User: A phenylalanine sits on a strand of enterobactin synthase component B, amid the loops and helices of a site for a nanobody.

The target sequence is: MSKQKKALLIIDMINDFDFEMGHVLAEKTEQMTNKILALKQHAFKENWPIIYINDHYGLWKADIQAVMETCKNERSAPILEKMTPSKDNYFLIKPKHSAFYGTALETLLNELGVEDIILTGIAGNICVLFTANDAYMREYNLIVPKDCIASNDDRDNDYALTMMENVLLAKITTAKEITNENQT

The starting nanobody is: QVQLVESGGGLVQPGGSLRLSCAASGFTIGDYNVGWFRQDPGKEREFVAALAAGVNITAYADSVKGRFTISRDNAKNTLYLQMNNPKPEDTAVYYCARAEYRRLEWGEESFDYWGQGTQVTVSS

Co-folded model of the target and the binder:
């Protein structure tokens, strides 16, 4: 039986948290890192492509190690230890909020035959939300594990989730529900 | 051990054709981003063409679009560069390269393993 092919998108998890509310977001992000790691393990087992899309930090030439080193500090280190891309993950640099704007993401998803996108990362009300809108306009099916996105303010995160569900028709779920998908 | 061995370089006349080969060992060529770079004497290494891991996404430098074609043969574990209608400015040492990570950014810094290079000379 043919099933729709899924991809796991990991947005801006390589991050220095060097901004006004950065310590708050870093704490929330650290708390969800094990859940994203579980999704990566499940995606590997299911042969779902894993695609990192990350801000450039002034390093437009997409050197993963340079971006990791630039982002590394006391706040980010525990997150980076678990979020290092593996050799079979895709890695894209984005110039703006949306992972689709100015990137090869749409071309890559089409070549991979992806129909369903699992969105994870930070910030839920910014890069994740704007990526969700671009995916919706391109007619991808959206799956959003609410425990794998975070924002500086939980209220903003909740509003973003509500918009994704009600306006962008995303399926709001959890990491556990996704990893249990094949249990019946 | 990862190795990349270029061959097929030489002298070619403008408007002719030449096919470069890059034999890969120690890894499966379809699993990694691979590409071709070239270097003129006294200049920095310049991007020519790339193929993405696991998909048929290609990229070309503007200077070679429509004239050069990158391809791979997974059964032979070999990467190719078909050079049609070469020009004197295409004269360079051509290098095959492999990335460690699947980045869709084709700068020199995105590639981690390099061949020894093969000379291509386009006569004037």
């Amino acid at each position: 039986m043919s099933k729709q092919k899924k991809a796991l998108l990991i947005i801006d998890m390589i991050n220095d948290f060097d901004f006004e509310m950065g310590h708050v977001l870093a704490e929330k992000t650290e708390q969800m890192t094990n859940k994203i790691l579980a999704l990566k393990q499940h995606a590997f087992k299911e042969n779902w492509p894993i695609i990192y899309i990350n801000d450039h930090y002034g390093l437009w030439k997409a050197d993963i190690q340079a971006v990791m080193e630039t982002c590394k500090n006391e706040r980010s280190a525990p997150i980076l230890e678990k979020m290092t891309p593996s050799k079979d993950n895709y890695f894209l640099i984005k110039p703006k909020h949306s992972a689709f704007y100015g990137t090869a993401l749409e071309t890559l998803l089409n070549e991979l035959g992806v129909e369903d996108i699992i969105l994870t990362g930070i910030a839920g009300n910014i890069c994740v939300l704007f990526t969700a809108n671009d995916a919706y306009m391109r007619e991808y099916n959206l799956i959003v594990p609410k425990d794998c996105i975070a924002s500086n303010d939980d209220r903003d995160n909740d509003y973003a989730l509500t918009m994704m569900e009600n306006v962008l028709l995303a399926k709001i779920t959890t990491a556990k529900e996704i990893t249990n998908e094949n249990q019946t | 051990q990862v190795q990349l061995v270029e061959s097929g370089g030489g002298l070619v006349q403008p408007g002719g054709s030449l096919r470069l080969s890059c034999a890969a060992s120690g890894f499966t060529i379809g699993d990694y981003n691979v590409g071709w770079f070239r270097q003129d004497p006294g200049k920095e290494r310049e991007f020519v063409a790339a193929l993405a891991a696991g998909v048929n996404i290609t990229a070309y430098a503007d200077s070679v679009k429509g004239r050069f074609t990158i391809s791979r043969d997974n059964a032979k574990n070999t990467l190719y560069l078909q050079m049609n209608n070469p020009k004197p400015e295409d004269t360079a040492v051509y290098y095959c390269a492999r990335a460690e990570y699947r980045r869709l950014e084709w700068g020199e810094e995105s590639f981690d393993y390099w061949g020894q290079g093969t000379q291509v000379t386009v006569s004037s």

How do they meet?

Reply: All structures and outcomes here are model predictions, so experiments could show something different. Numbering runs sequentially along each chain, without an antibody scheme. That phenylalanine is target Phe91, whose backbone hydrogen-bonds with that of Arg102 in the binder's CDR3 loop. In CDR2, binder Val55 and Ile57 rest on the target helix around Leu108.

User: Taking this nanobody as the current lead, what do p.Tyr101Phe and p.Leu104Phe do to it?

Reply: The candidate ranks lower. Binder Tyr101 lies against target Ile64, Ser86 and Lys87, and binder Leu104 against target Leu92, Ala104 and Leu108. The edits remove a hydroxyl and add a bulky ring, but without a reliable new pose, neither can be singled out.

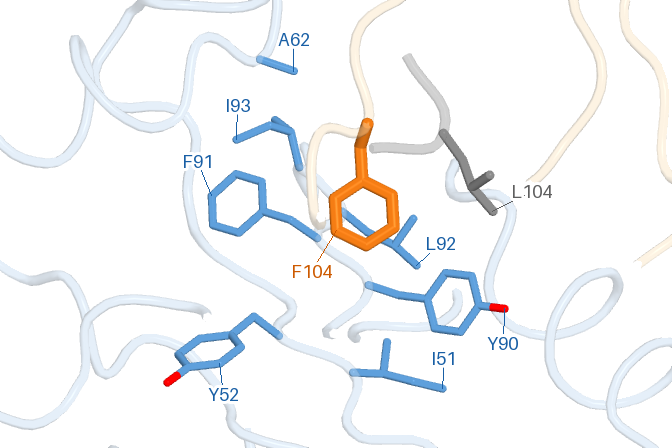
The p.Leu104Phe edit is overlaid on the earlier pose near target Phe91 and Leu92, with the old side chain gray, the new one orange and target residues blue. The close-ups each come from a single predicted structure, whose polar contacts are dashed; the text goes by what most predictions agree on, which may be fewer bonds.

User: What about p.Gly54Leu with p.Arg103Lys?

Reply: They are expected to hurt. Binder Gly54 only grazes target Tyr90, while binder Arg103 hydrogen-bonds to the backbone of target Ala62 and leans on Ile64 and Phe91. The new contacts are uncertain; leucine might crowd CDR2, or lysine might miss that bond.

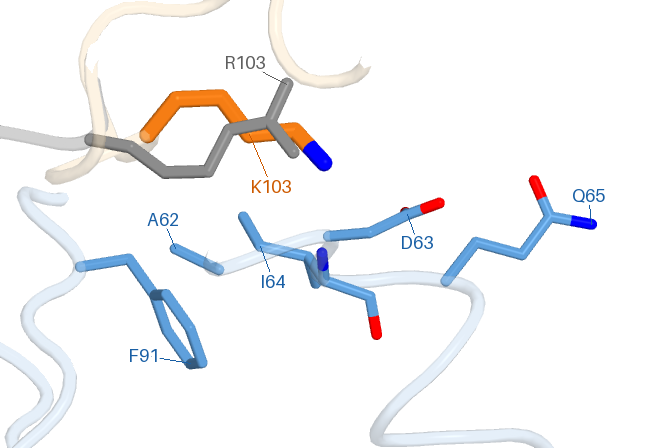
Here p.Arg103Lys is overlaid near target Ala62, Ile64 and Phe91.

User: And p.Arg102His alone?

Reply: It is predicted to bind worse. Besides pairing with the strand, binder Arg102 lies along target Asp88, Asn89 and Tyr90 and hydrogen-bonds to the Asp88 backbone. The candidate has no dependable pose, but histidine, shorter and mostly neutral, probably cannot match that reach.

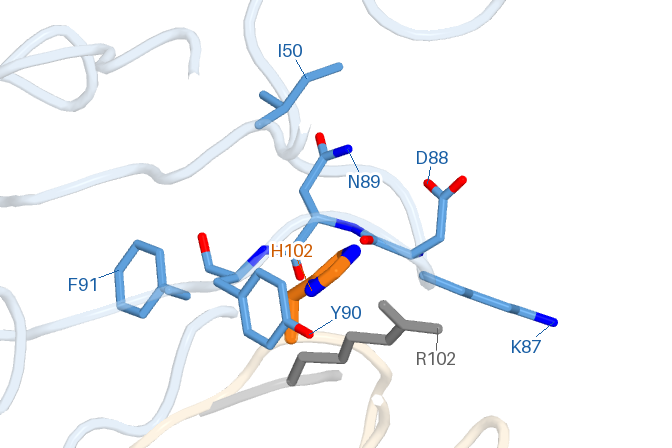
An overlay places p.Arg102His beside target Asp88, Asn89 and Tyr90.

User: How do p.Ala53Asn, p.Tyr101Asp and p.Arg103Ala fare?

Reply: Together they are expected to reduce affinity. Binder Ala53 makes a backbone hydrogen bond to target Tyr90, and the other two edits replace large side chains resting on target Ile64. Lost packing is plausible, though the new arrangement is unresolved.

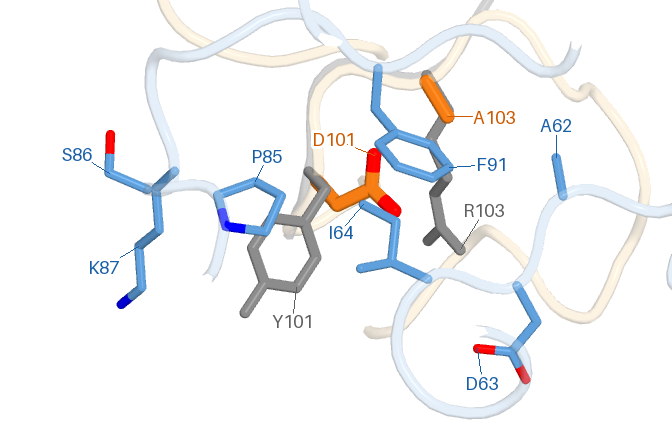
The p.Arg103Ala and p.Tyr101Asp edits are overlaid near target Ile64, Lys87 and Phe91.

User: What happens with p.Glu100Asp, p.Leu104Ile and p.Glu105Val?

Reply: This candidate ranks below the current lead. Binder Glu100 forms a salt bridge with target Lys87, which a shorter aspartate may strain. Isoleucine reshapes the side chain facing target Leu92, and valine replaces a glutamate that brushes target Trp60 and Ile93. No trustworthy pose shows which matters.

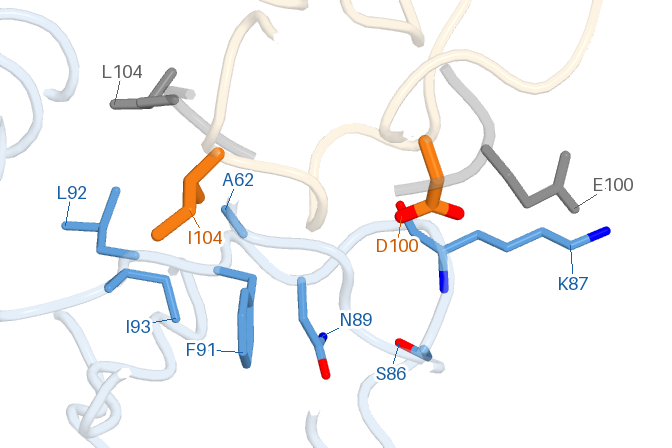
An overlay shows p.Leu104Ile and p.Glu100Asp with target Lys87 and Leu92.

User: Suppose p.Leu104Ile comes with p.Ile57Thr.

Reply: Binding is predicted to be worse. Binder Ile57 sits against target Thr107, Leu108 and Glu111, and threonine offers less nonpolar surface. The new contacts are unclear. Isoleucine at binder position 104 is suspect after appearing in two losing candidates, but neither isolates it.

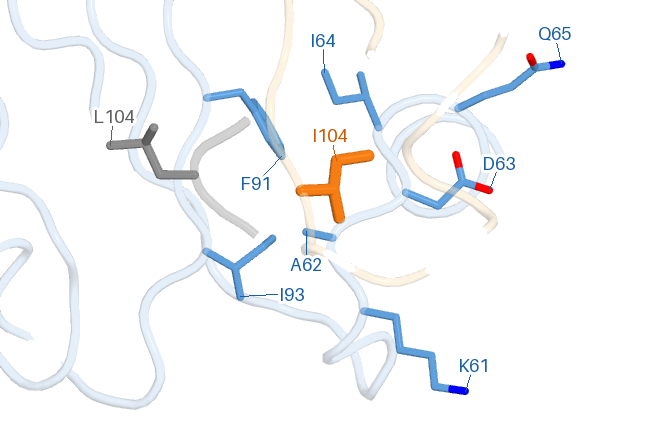
Here p.Leu104Ile is overlaid near target Ala62, Phe91 and Ile93.

User: What of p.Glu100Arg, p.Tyr101Gly and p.Arg102Glu?

Reply: The combination is expected to hurt, so the starting nanobody remains the current lead. Although the candidate cannot be placed confidently, the old pose would put arginine near target Lys87 and glutamate near target Asp88, suggesting repulsion. Glycine also removes the ring that meets target Ile64.

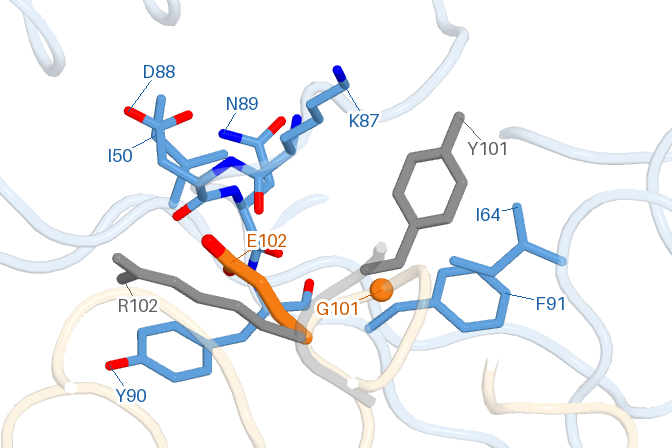
The p.Arg102Glu and p.Tyr101Gly edits are overlaid beside target Ile64, Lys87 and Asp88.

User: And p.Arg103Asn alone?

Reply: It ranks higher and becomes the current lead. Binder Asn103 keeps the hydrogen bond to the target Ala62 backbone and the contact with Phe91, while resting on target Asp63 instead of Ile64. Binder Leu104 loses target Ala104 but gains a backbone hydrogen bond with Phe91, and binder Tyr101 now touches and hydrogen-bonds to target Gln65. The smaller side chain may let CDR3 settle against the strand.

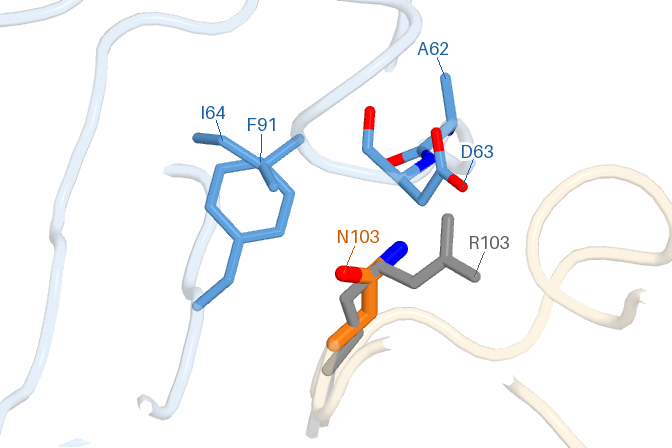
The p.Arg103Asn edit appears with target Ala62, Asp63, Ile64 and Phe91.

User: From there, what do p.Ala53Met and p.Gly54Ser do?

Reply: They are expected to reduce affinity sharply. Both enlarge small binder residues beside target Tyr90, where Ala53 bonds through its backbone. Crowding is a reasonable guess, with no firm pose to confirm it.

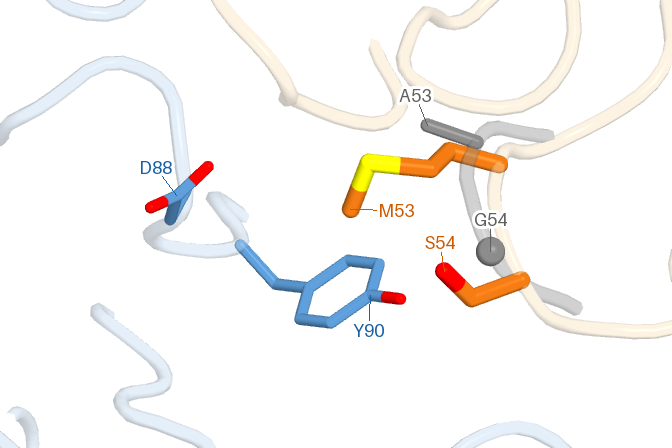
An overlay shows p.Ala53Met and p.Gly54Ser near target Asp88 and Tyr90.

User: How about p.Val55Pro with p.Glu105Asp?

Reply: That candidate ranks far lower. In the current lead, binder Val55 nestles against target Leu108, Glu111 and Leu112, and binder Glu105 against target Ile93. Proline could distort CDR2 and aspartate could fall short, but the resulting contacts are uncertain.

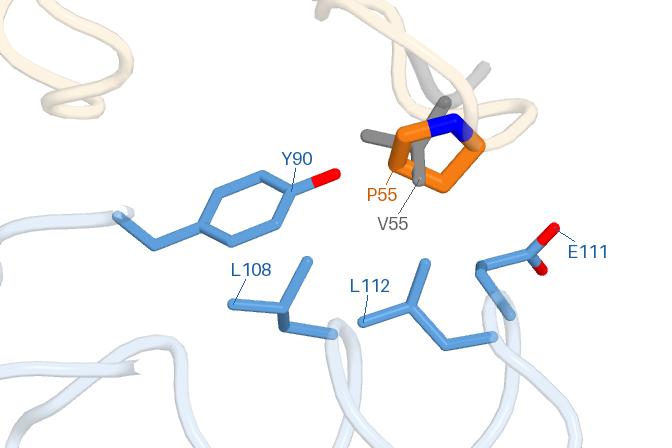
Here p.Val55Pro is drawn with target Tyr90, Leu108, Glu111 and Leu112.

User: What follows from p.Ser110Ala and p.Asp112Asn?

Reply: The pair is expected to enhance affinity, and both edits join the current lead. Binder Asp112 sits close to the like-charged target Asp63, whereas neutral asparagine just brushes it. Alanine gives up binder Ser110's hydrogen bond to the target Lys61 backbone and keeps only glancing contact. Elsewhere, binder Asn56 gains a backbone hydrogen bond to target Glu111, and binder Tyr101 loses its bond to target Gln65. Relief of repulsion may outweigh the losses, though neither edit is tested alone.

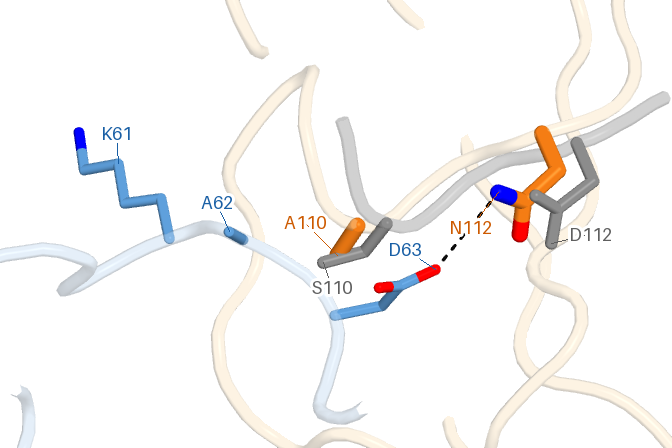
The p.Ser110Ala and p.Asp112Asn edits appear beside target Lys61, Ala62 and Asp63.

User: What about p.Ala53Gly, p.Asn103Ile and p.Ala110Asn?

Reply: This candidate is predicted to bind better and becomes the current lead. Binder Ile103 still rests on target Asp63 and Phe91, but loses the hydrogen bonds asparagine makes at this stage to the backbone of target Ala62 and Ile64. Binder Asn110 now bonds to the target Ala62 backbone and lies against Asp63, perhaps taking over that polar role.

Binder Gly53 keeps its backbone bond to target Tyr90, which also gains a bond from binder Gly54 and contact with binder Val55. Binder Glu109 meets target Lys61, while binder Asn56 and Arg102 let go of target Glu111 and Asn89, respectively. The credit belongs to the edits as a set.

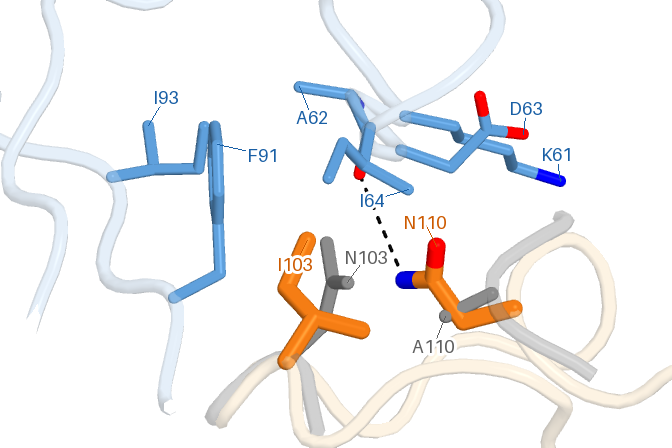
Here p.Asn103Ile and p.Ala110Asn are drawn with target Ala62, Asp63 and Phe91.

User: And p.Gly53Asp on that background?

Reply: It is expected to hurt badly. Binder Gly53 holds target Tyr90 through its backbone, and no convincing pose emerges with aspartate. Since both alanine and glycine make that bond, added bulk or charge is the likely problem.

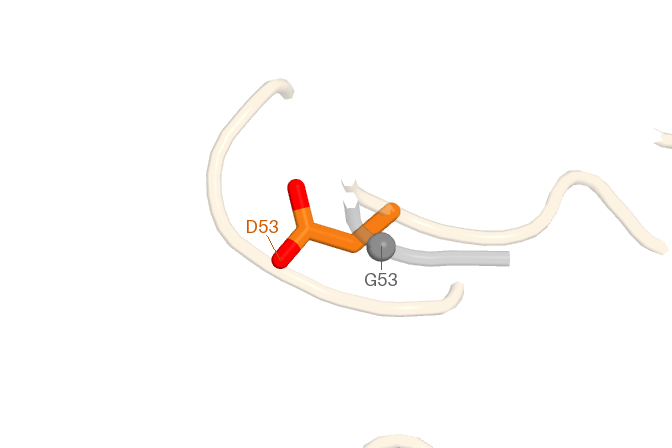
The p.Gly53Asp edit is shown with no target residue near enough to draw.

User: How do p.Gly54Met, p.Tyr101Asp and p.Ile103Leu compare?

Reply: They rank far below the current lead. There, binder Gly54 bonds to target Tyr90, binder Tyr101 covers target Ile64, and binder Ile103 meets target Asp63 and Phe91. With all three altered and the pose in doubt, the cause stays open.

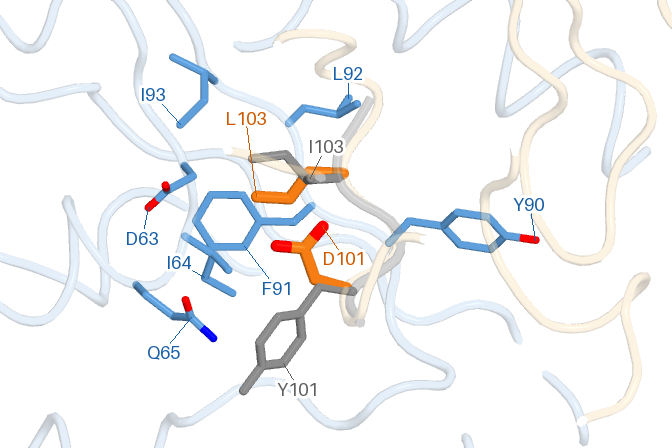
An overlay shows p.Ile103Leu and p.Tyr101Asp near target Asp63, Ile64 and Phe91.

User: What does p.Tyr101Arg do by itself?

Reply: Much worse binding is predicted. The binder loses the ring resting on target Ile64, and the arginine cannot be placed reliably. A flexible, charged side chain probably suits that nonpolar contact poorly. Candidates with phenylalanine, aspartate or glycine here also lose, though each carries other edits.

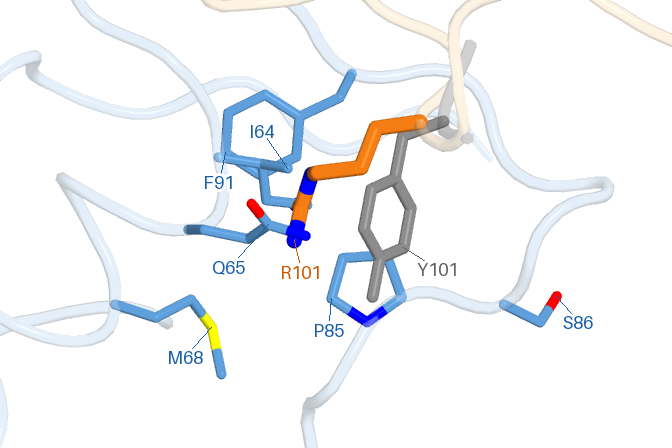
Here p.Tyr101Arg is overlaid near target Ile64, Gln65 and Met68.

User: And p.Gly54Trp with p.Glu105Met?

Reply: They are expected to reduce affinity greatly. Tryptophan may not fit where binder Gly54 approaches target Tyr90, and methionine changes the side chain lying on target Ile93. The modelled pose is too uncertain to separate these effects.

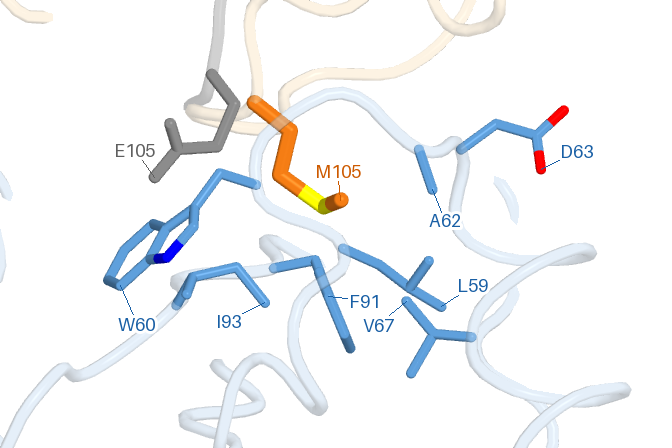
The p.Glu105Met edit appears with target Trp60, Phe91 and Ile93.

User: What about p.Leu104Arg and p.Asn112Leu?

Reply: The candidate ranks much lower. Binder Leu104 pairs with the backbone of target Phe91 and sits against Leu92, whereas binder Asn112 has no lasting target contact. That suggests a cost for placing charge on a nonpolar patch, though the edits come together and give no clear pose.

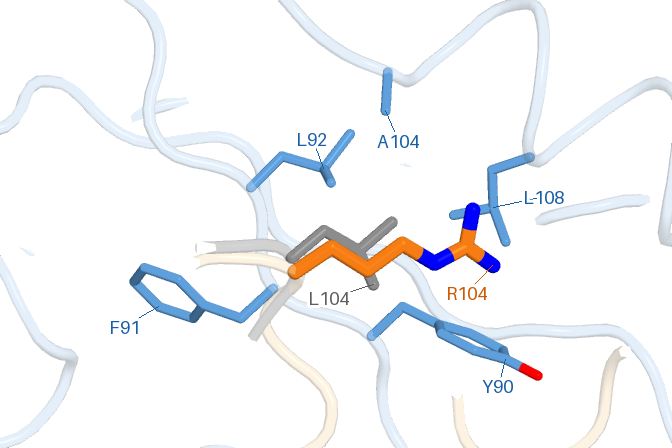
An overlay shows p.Leu104Arg near target Phe91, Leu92 and Leu108.

User: Which design is best overall?

Reply: It is the current lead, carrying p.Ala53Gly, p.Arg103Ile, p.Ser110Asn and p.Asp112Asn relative to the start. It ranks far higher than the starting nanobody, and its interface is predicted with moderate confidence.

Its sequence is: QVQLVESGGGLVQPGGSLRLSCAASGFTIGDYNVGWFRQDPGKEREFVAALAGGVNITAYADSVKGRFTISRDNAKNTLYLQMNNPKPEDTAVYYCARAEYRILEWGEENFNYWGQGTQVTVSS

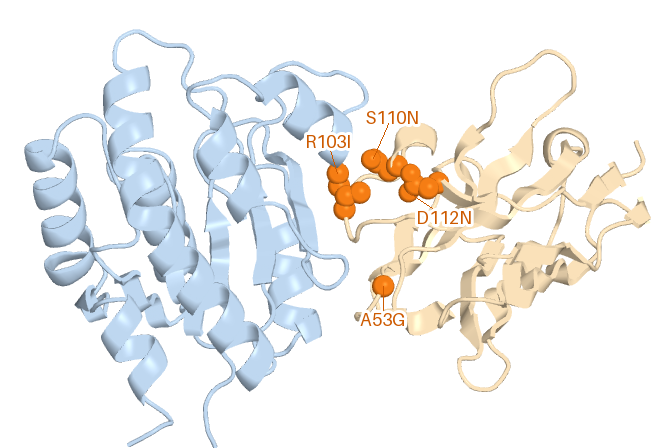
The whole final complex shows the target in pale blue and the binder in pale orange, with side chains that differ from the start as orange spheres.

User: What does this target want from a binder?

Reply: The predictions favor a CDR3 whose backbone pairs with target Phe91 through binder positions 102 and 104, with a long arginine at 102 reaching target Asp88 and a leucine at 104 against target Leu92. Binder Tyr101 covers target Ile64. Around target Asp63, they favor neutral binder residues: asparagine over arginine at 103, or isoleucine there alongside asparagine at 110, and probably no negative charge at 112.

In CDR2, they favor glycines at 53 and 54, whose backbones bond to target Tyr90, and nonpolar binder Val55 and Ile57 against the helix. The clearest things to avoid, each tested alone, are aspartate at binder position 53, arginine at 101 and histidine at 102. Larger residues at 54 and replacements for binder Leu104 also look unfavorable, although that evidence comes only from combined edits.